Mutational analysis of a nanobody designed against an HPF/RaiA family protein

The target was an HPF/RaiA family ribosome-associated protein from Chitinophagaceae, or possibly one domain of it. The site comprised several strands, nearby loops and a flanking helix.

Target sequence: MNIEFQTPYKKVPEKLISLIRNEILEFSHLNKKISKAEVHMREDKDVIMGENIICDIWLTAHGDNIHIHSRAENFELSAKEAIKDLRKKVRQLLKKQSEKISA

Starting nanobody (VHH) sequence: DVQLVESGGGLVQAGGSLRLSCAASGFTFDEDYMYWGRQAPGKGREWVSGINAFGDSIAYASSVKGRFTISRDNAKNTLYLQMNNLKPEDTALYYCARDAPVGPRQTKTYWGQGTQVTVSS

Here is the predicted structure of the unmutated complex.
Amino acid sequence: MNIEFQTPYKKVPEKLISLIRNEILEFSHLNKKISKAEVHMREDKDVIMGENIICDIWLTAHGDNIHIHSRAENFELSAKEAIKDLRKKVRQLLKKQSEKISA
Amino acid sequence: DVQLVESGGGLVQAGGSLRLSCAASGFTFDEDYMYWGRQAPGKGREWVSGINAFGDSIAYASSVKGRFTISRDNAKNTLYLQMNNLKPEDTALYYCARDAPVGPRQTKTYWGQGTQVTVSS
Repeated sequence: MNIEFQTPYKKVPEKLISLIRNEILEFSHLNKKISKAEVHMREDKDVIMGENIICDIWLTAHGDNIHIHSRAENFELSAKEAIKDLRKKVRQLLKKQSEKISA
Repeated sequence: DVQLVESGGGLVQAGGSLRLSCAASGFTFDEDYMYWGRQAPGKGREWVSGINAFGDSIAYASSVKGRFTISRDNAKNTLYLQMNNLKPEDTALYYCARDAPVGPRQTKTYWGQGTQVTVSS
């Protein structure tokens, strides 16, 4: 499992990066097809008021690519929203696979 | 060939309502995060409200919470913003925007020309 981060210099605490990494690792235990994750966190330079902190997560899973995009007022909230939506997509993929077997 | 076309703006008195629409084409509408932004003259762009691809994660700027409602109709490829109890400070060019992946670790924002909302006192 390869997890890569791209974050702005000195703006994302290592504790938050570790939290995101651990959550993604848990998803890979639930779905062994997940081979790579790419996490990109940034400030939106074109929006200077409001929710302008972006978190993108790309998962690669054997012919399936999952992308999550979130916006929030800070890095912690942006990451938490992204992880919440990512969990939904991973669970949907598992359910789809289970329904194919159970039908 | 991505297109976002806003409509529904106009002049309205304070306390009034408007419904903005954003017609989308040239992409898979139901897979992308979309939002409404606004820009008043001489000011920077302000994020107003966003909605995820599922339509089940919705957020609002504090200045519009309780007054504005975002929604999307994926069958019509259309994003909406219902604006109630409008105030003069809501006067701005309103634009819809699409945050789309264009490659690994790269997302591009596509946005339309905007529709003007003017709220008189």

All structures and binding outcomes described here were predicted by computation, and none came from an assay. Residues are numbered sequentially along each chain, not by an antibody scheme. Target residues are labelled as such, and all others belong to the binder. A script chose the mutations, and each candidate was built on and compared with the current lead, initially the starting nanobody.

1. The first candidate carried Y33F/D99Y. Y33 in CDR1 had packed against target H69 and R71, while D99 in CDR3 had hydrogen-bonded to that histidine and formed a salt bridge with that arginine. After these mutations, the binder was predicted to hold the target more loosely than the current lead did. It could not be placed reliably, so the new contacts were unknown and neither mutation could be singled out.

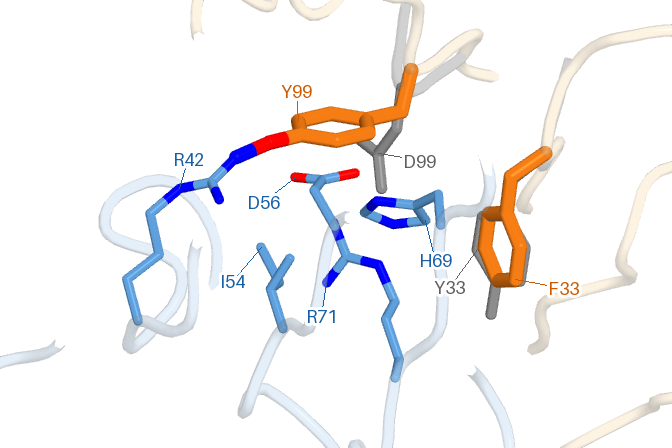
Y33F/D99Y near target H69 and R71, with old side chains in gray, new ones in orange and target residues in blue. Here and below, any dashes link polar atoms that lie close in one sampled model; only those that persist from model to model count as bonds in the text.

2. D56K/D99G replaced two acidic residues: D56 in CDR2, which had paired with target K88, and D99, which had engaged target H69 and R71. Following the change, the modelled complex showed impaired binding and had no dependable geometry. Placing a lysine near target K88 may have caused repulsion, although the loss of the D99 side chain could equally have been responsible.

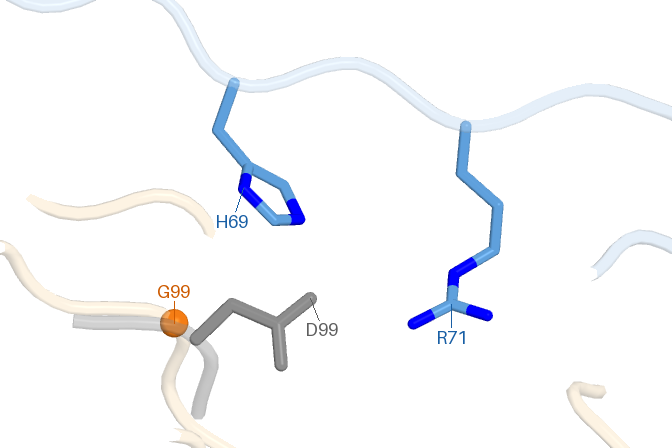
D99G with target H69 and R71.

3. R105I altered a CDR3 arginine that had formed salt bridges with target E4 and E38 and a backbone hydrogen bond with target H40. The change did not appreciably alter predicted affinity and was not kept. The isoleucine rested against target E38 and W58, suggesting that packing could substitute for charge pairing here.

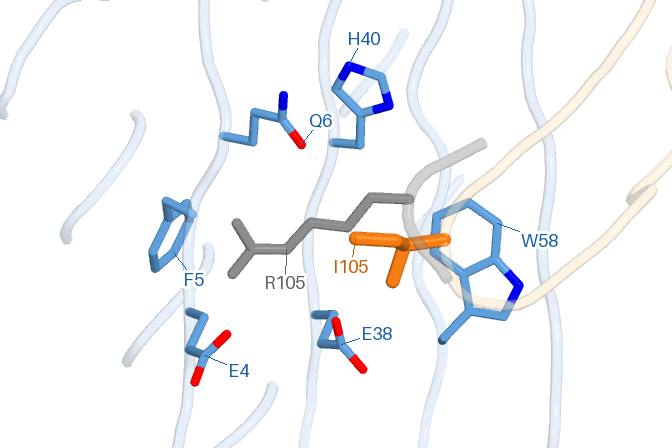
R105I with target E4, E38, H40 and W58.

4. Y33T/D99T was examined next, placing threonines at two positions that had contacted target H69 and R71. Computed binding was diminished, and no reliable arrangement of the complex emerged. The short, branched side chains may have been unable to reproduce the original contacts, but their effects were not separated.

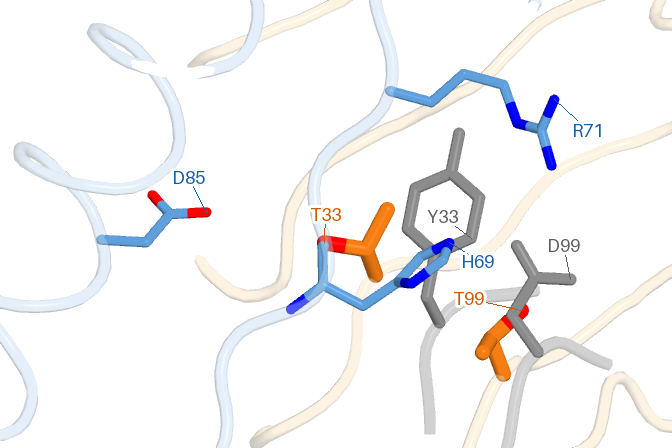
Y33T/D99T with target H69, R71 and D85.

5. A59H/T107Q changed A59 in CDR2, which had only grazed target E51, and T107 in CDR3, which had hydrogen-bonded to target D56. After these mutations, the binder was expected to hold on about as tightly as the current lead, which was retained. H59 hydrogen-bonded to target E81 and Q107 to target R42. R105, however, lost its salt bridge with target E38, perhaps cancelling those gains.

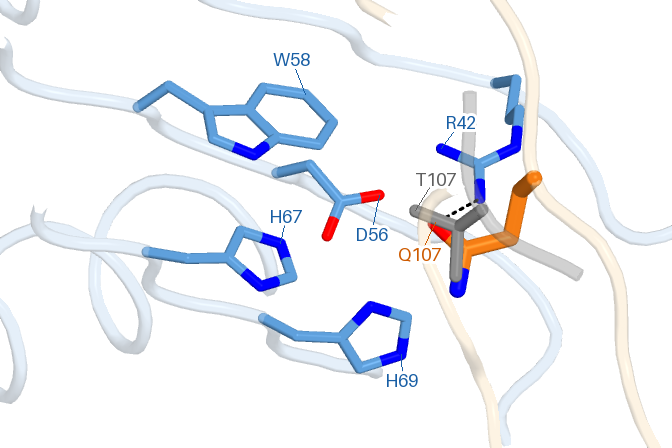
T107Q with target R42, D56 and H69.

6. Y33T/R105K removed the ring that had lain against target H69 and R71 and substituted lysine for the arginine paired with target E4 and E38. Following these mutations, the complex showed impaired predicted binding, and its contacts could not be assigned with confidence. Since lysine preserved the charge and isoleucine had been tolerated at 105, Y33T was the likelier cause, though it was not isolated.

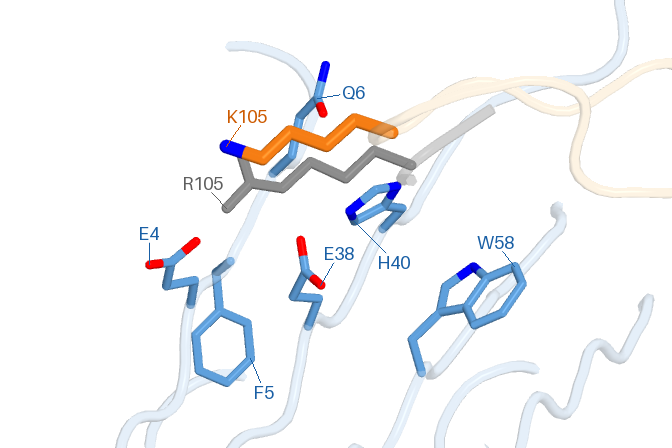
R105K with target E4, E38, H40 and W58.

7. Y35L/I58P altered Y35 in CDR1, which had packed against target R71, and I58 in CDR2, which had made no lasting contact. The change increased predicted affinity, and this candidate became the current lead. L35 only brushed target R71, and P58 had no consistent partner. Elsewhere, Y33 gained packing against target S70, and S57 a hydrogen bond to target K84. The benefit may therefore have come from a small repositioning of the binder, caused by either mutation or both.

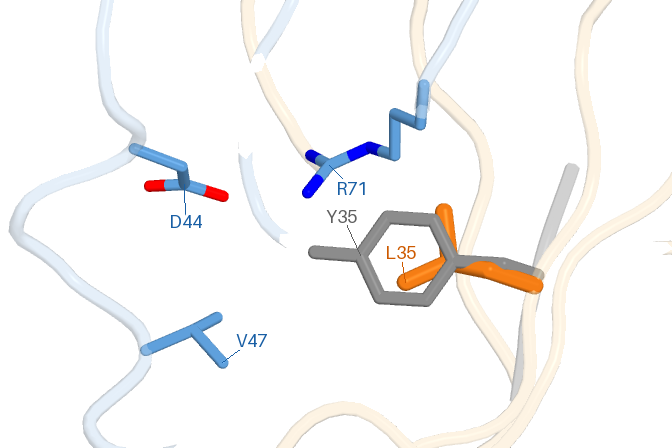
Y35L with target D44, V47 and R71.

8. Y33E was examined alone, replacing the ring that now lay across target H69, S70 and R71. Predicted binding was greatly diminished, and the binder could not be positioned reliably. Although glutamate can in principle pair with arginine, this stretch of strand appeared to need the broad surface of tyrosine more than an additional negative charge.

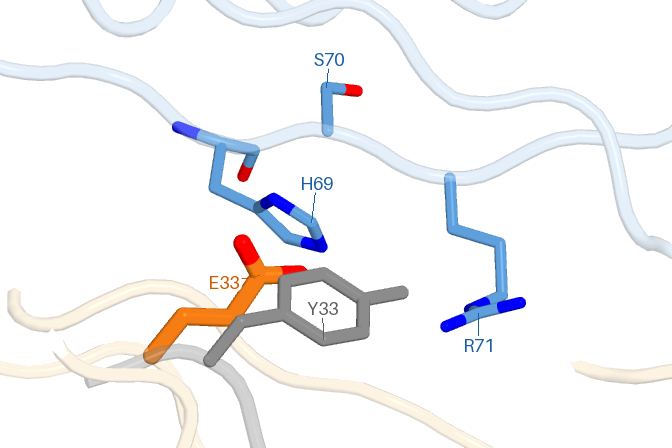
Y33E with target H69, S70 and R71.

9. F54E replaced a CDR2 phenylalanine that had rested on target D85, K88 and K89 in the helix. After this mutation, the binder was predicted to hold the target more tightly, and it became the current lead. E54 formed a salt bridge with target K89, and a carboxylate probably suited this lysine-rich surface better than a nonpolar ring. S57 exchanged its hydrogen bonds to target E81 and K84 for one to target D85, which binder N52 released. Framework W47 gained packing against target R71 and A72.

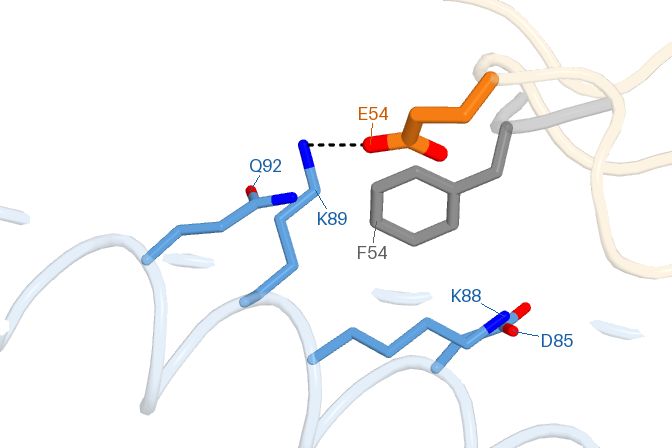
F54E with target D85, K88, K89 and Q92.

10. L35Y/R105G restored tyrosine where leucine had contacted target R71, and removed the arginine side chain that had paired with target E38 and leaned on target W58. Following these mutations, the modelled complex showed severely impaired binding. Y35 still met target R71, but G105 scarcely reached the target. W47 shifted from target V47, N52 and R71 toward target M49, G50 and E51. Both the lost CDR3 packing and this framework shift may have contributed.

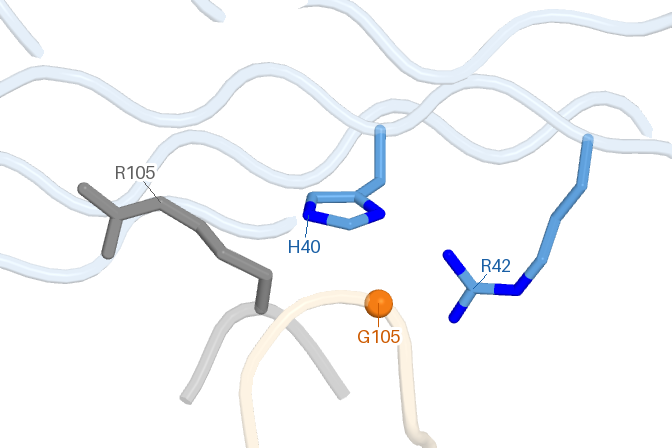
R105G with target H40 and R42, the previous binder superimposed on the new pose.

11. D99N neutralized the aspartate that had hydrogen-bonded to target H69 and formed a salt bridge with target R71. The change left computed affinity essentially unaltered and was not carried forward. N99 kept the hydrogen bond and packing with target H69 but lost the salt bridge. The charge thus seemed dispensable, although a new salt bridge between K65 and target E73 may have compensated.

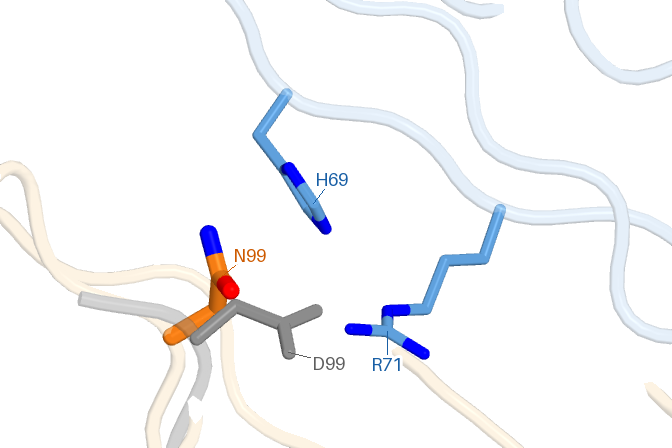
D99N with target H69 and R71.

12. T107P was examined at a threonine that, in the current lead, hydrogen-bonded to target R42. Predicted binding was sharply diminished. Proline touched the same arginine without the hydrogen bond, and the contacts of W47 with target V47 and of the S62 backbone with target E73 were lost. Proline has no hydrogen-bond donor and restricts the backbone, and either property could have accounted for the result.

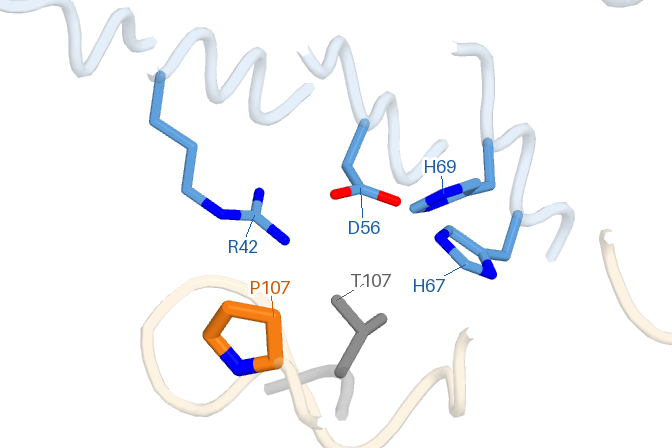
T107P with target R42, D56, H67 and H69.

13. Y33Q/R105K changed the tyrosine covering target H69, S70 and R71 and the arginine contacting target E38 and W58. After these mutations, the binder was expected to hold on far more loosely than the current lead. No trustworthy structure of the complex was obtained. The result was consistent with a need for the ring at 33, although a cost from K105 was not excluded.

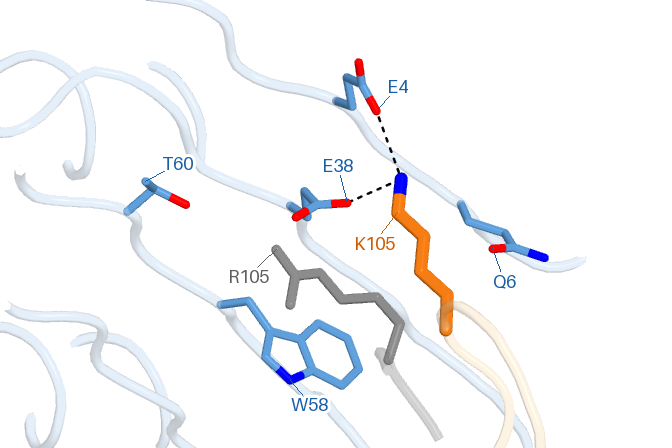
R105K with target E4, E38 and W58.

14. N52S/R105G shortened N52 in CDR2, which had made marginal contact with target D85, and removed the side chain engaging target E38 and W58. Following the change, the computed complex showed greatly impaired binding. S52 had no persistent partner, and G105 offered only a backbone hydrogen bond to target R42. Given the tolerance of isoleucine at 105, lost bulk or added loop flexibility seemed more plausible than lost charge, but N52S may also have mattered.

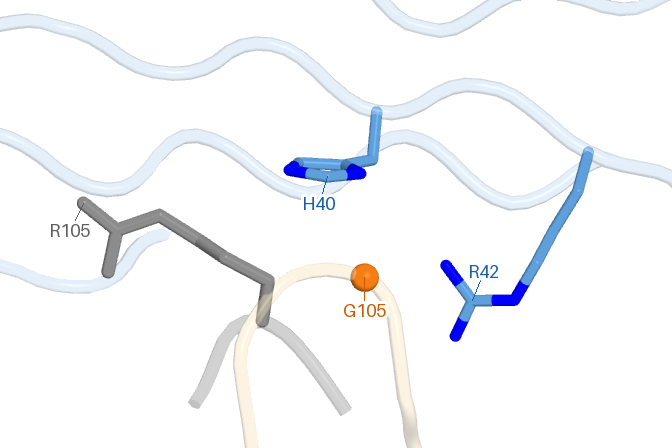
R105G near target H40 and R42, with the earlier binder overlaid on the new pose.

15. L35Y/R105Y introduced tyrosines in place of the leucine on target R71 and the arginine on target E38 and W58. The change markedly decreased predicted affinity. The local contacts did not explain this: Y35 hydrogen-bonded to target R71, while Y105 hydrogen-bonded to target K36 and packed against target E38, H40 and W58. However, W47 again left target V47, N52 and R71, which may have outweighed the new interactions.

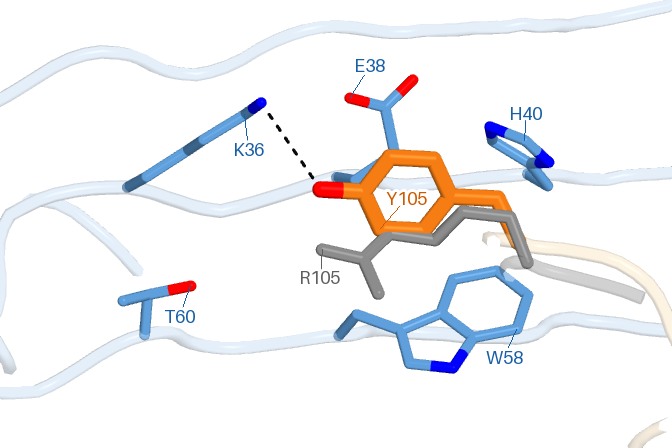
R105Y with target K36, E38, H40 and W58.

16. L35Y/G103S was then examined, changing the leucine against target R71 and a CDR3 glycine with no regular target contact. Modelled binding was strongly diminished. Y35 packed against and hydrogen-bonded to target R71, S103 found no stable partner, and W47 lost the same contacts as before. This recurrence implicated Y35 in displacing W47, although L35Y was never tested alone and serine might have constrained the loop.

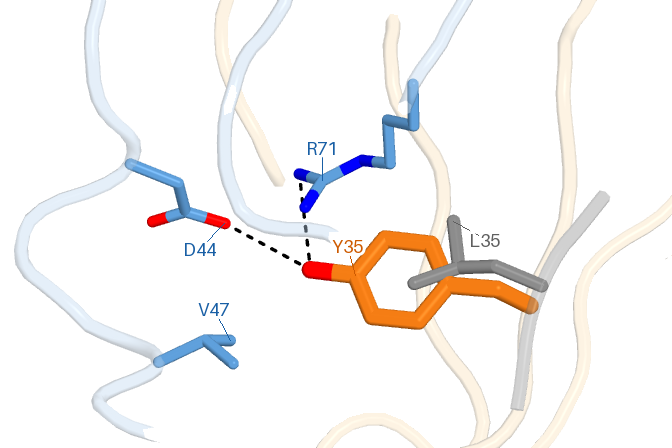
L35Y with target D44, V47 and R71.

17. T109Q lengthened a CDR3 residue that had hydrogen-bonded to target R71. After this mutation, the binder was predicted to hold the target much more loosely than the current lead did. Q109 bonded to target D44 instead, Y33 and L35 lost their packing against target R71, and W47 lost target A72. The short threonine had probably helped hold the arginine where other binder residues could pack around it.

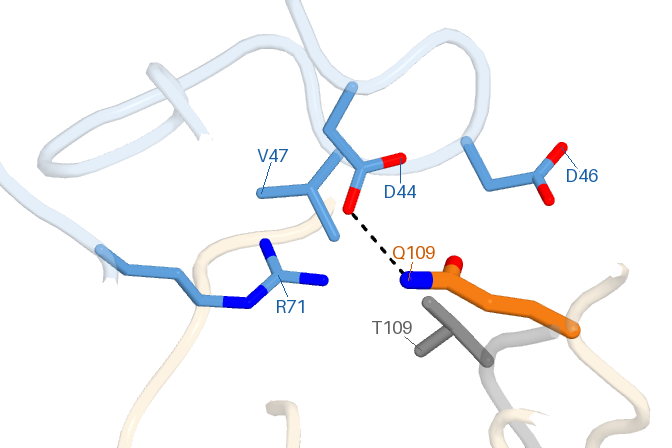
T109Q with target D44, D46, V47 and R71.

18. L35W/T107Q enlarged the leucine that had packed against target R71 and the threonine that had hydrogen-bonded to target R42. Following these mutations, the complex showed improved predicted binding, and the candidate became the current lead. W35 lay against target R71 and Q107 hydrogen-bonded to target H69, while R105 lost packing with target E38 but kept the salt bridge. An indole offers arginine a broad, electron-rich face, which may have helped. T107Q had earlier been part of a neutral candidate, but neither mutation was isolated.

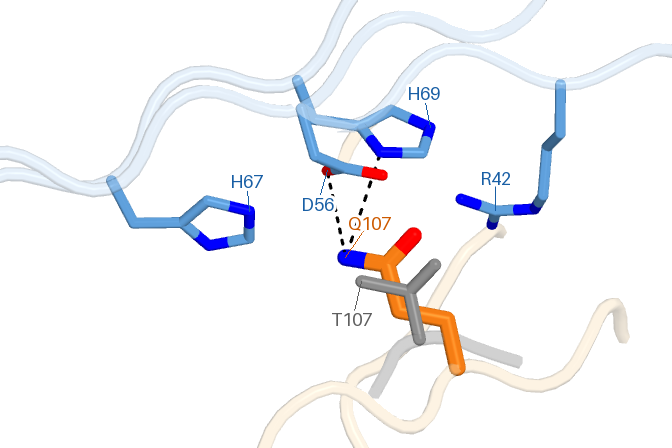
T107Q with target R42, D56, H67 and H69.

Candidate 18 was the best design overall. It differed from the starting nanobody by Y35W/F54E/I58P/T107Q and was predicted to bind far better, with a confidently modelled interface.

Final sequence: DVQLVESGGGLVQAGGSLRLSCAASGFTFDEDYMWWGRQAPGKGREWVSGINAEGDSPAYASSVKGRFTISRDNAKNTLYLQMNNLKPEDTALYYCARDAPVGPRQQKTYWGQGTQVTVSS

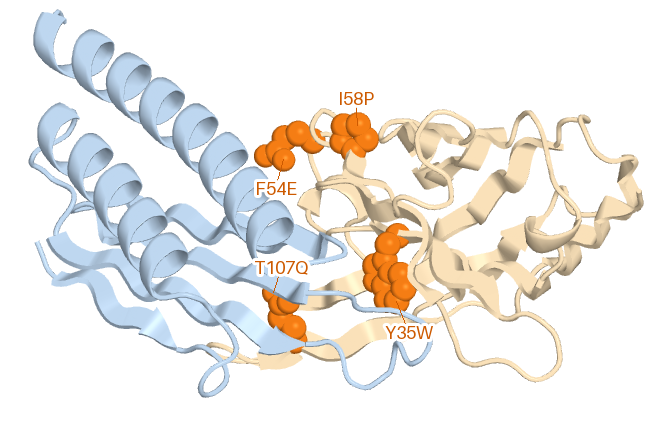
The final complex, with the target in pale blue, the binder in pale orange and side chains that differ from the start as orange spheres.

Taken together, the predictions favored a binder that surrounded target H69 and R71. This meant tyrosine at 33, tryptophan or leucine at 35, threonine at 109, and aspartate or asparagine at 99 to hydrogen-bond with the histidine. Elsewhere in CDR3, they favored a hydrogen-bonding threonine or glutamine at 107 and a side chain at 105 able to pack against target E38 and W58, where arginine and isoleucine performed similarly in the starting background.

Along the helix, the favored arrangement set acidic residues at 54 and 56 opposite target K89 and K88, with S57 hydrogen-bonding nearby. The framework also contributed contacts, although these positions were never mutated: the R45 backbone paired with target I48 and M49, and W47 packed against target V47, N52, R71 and A72.

The predictions argued against glutamate at 33, proline at 107 and glutamine at 109, each tested alone. Less directly, paired mutations argued against the other replacements tried at 33, tyrosine at 35, lysine at 56, glycine at 105, and glycine, threonine or tyrosine at 99. New hydrogen bonds did not improve predicted binding when the packing around target R71 was disrupted.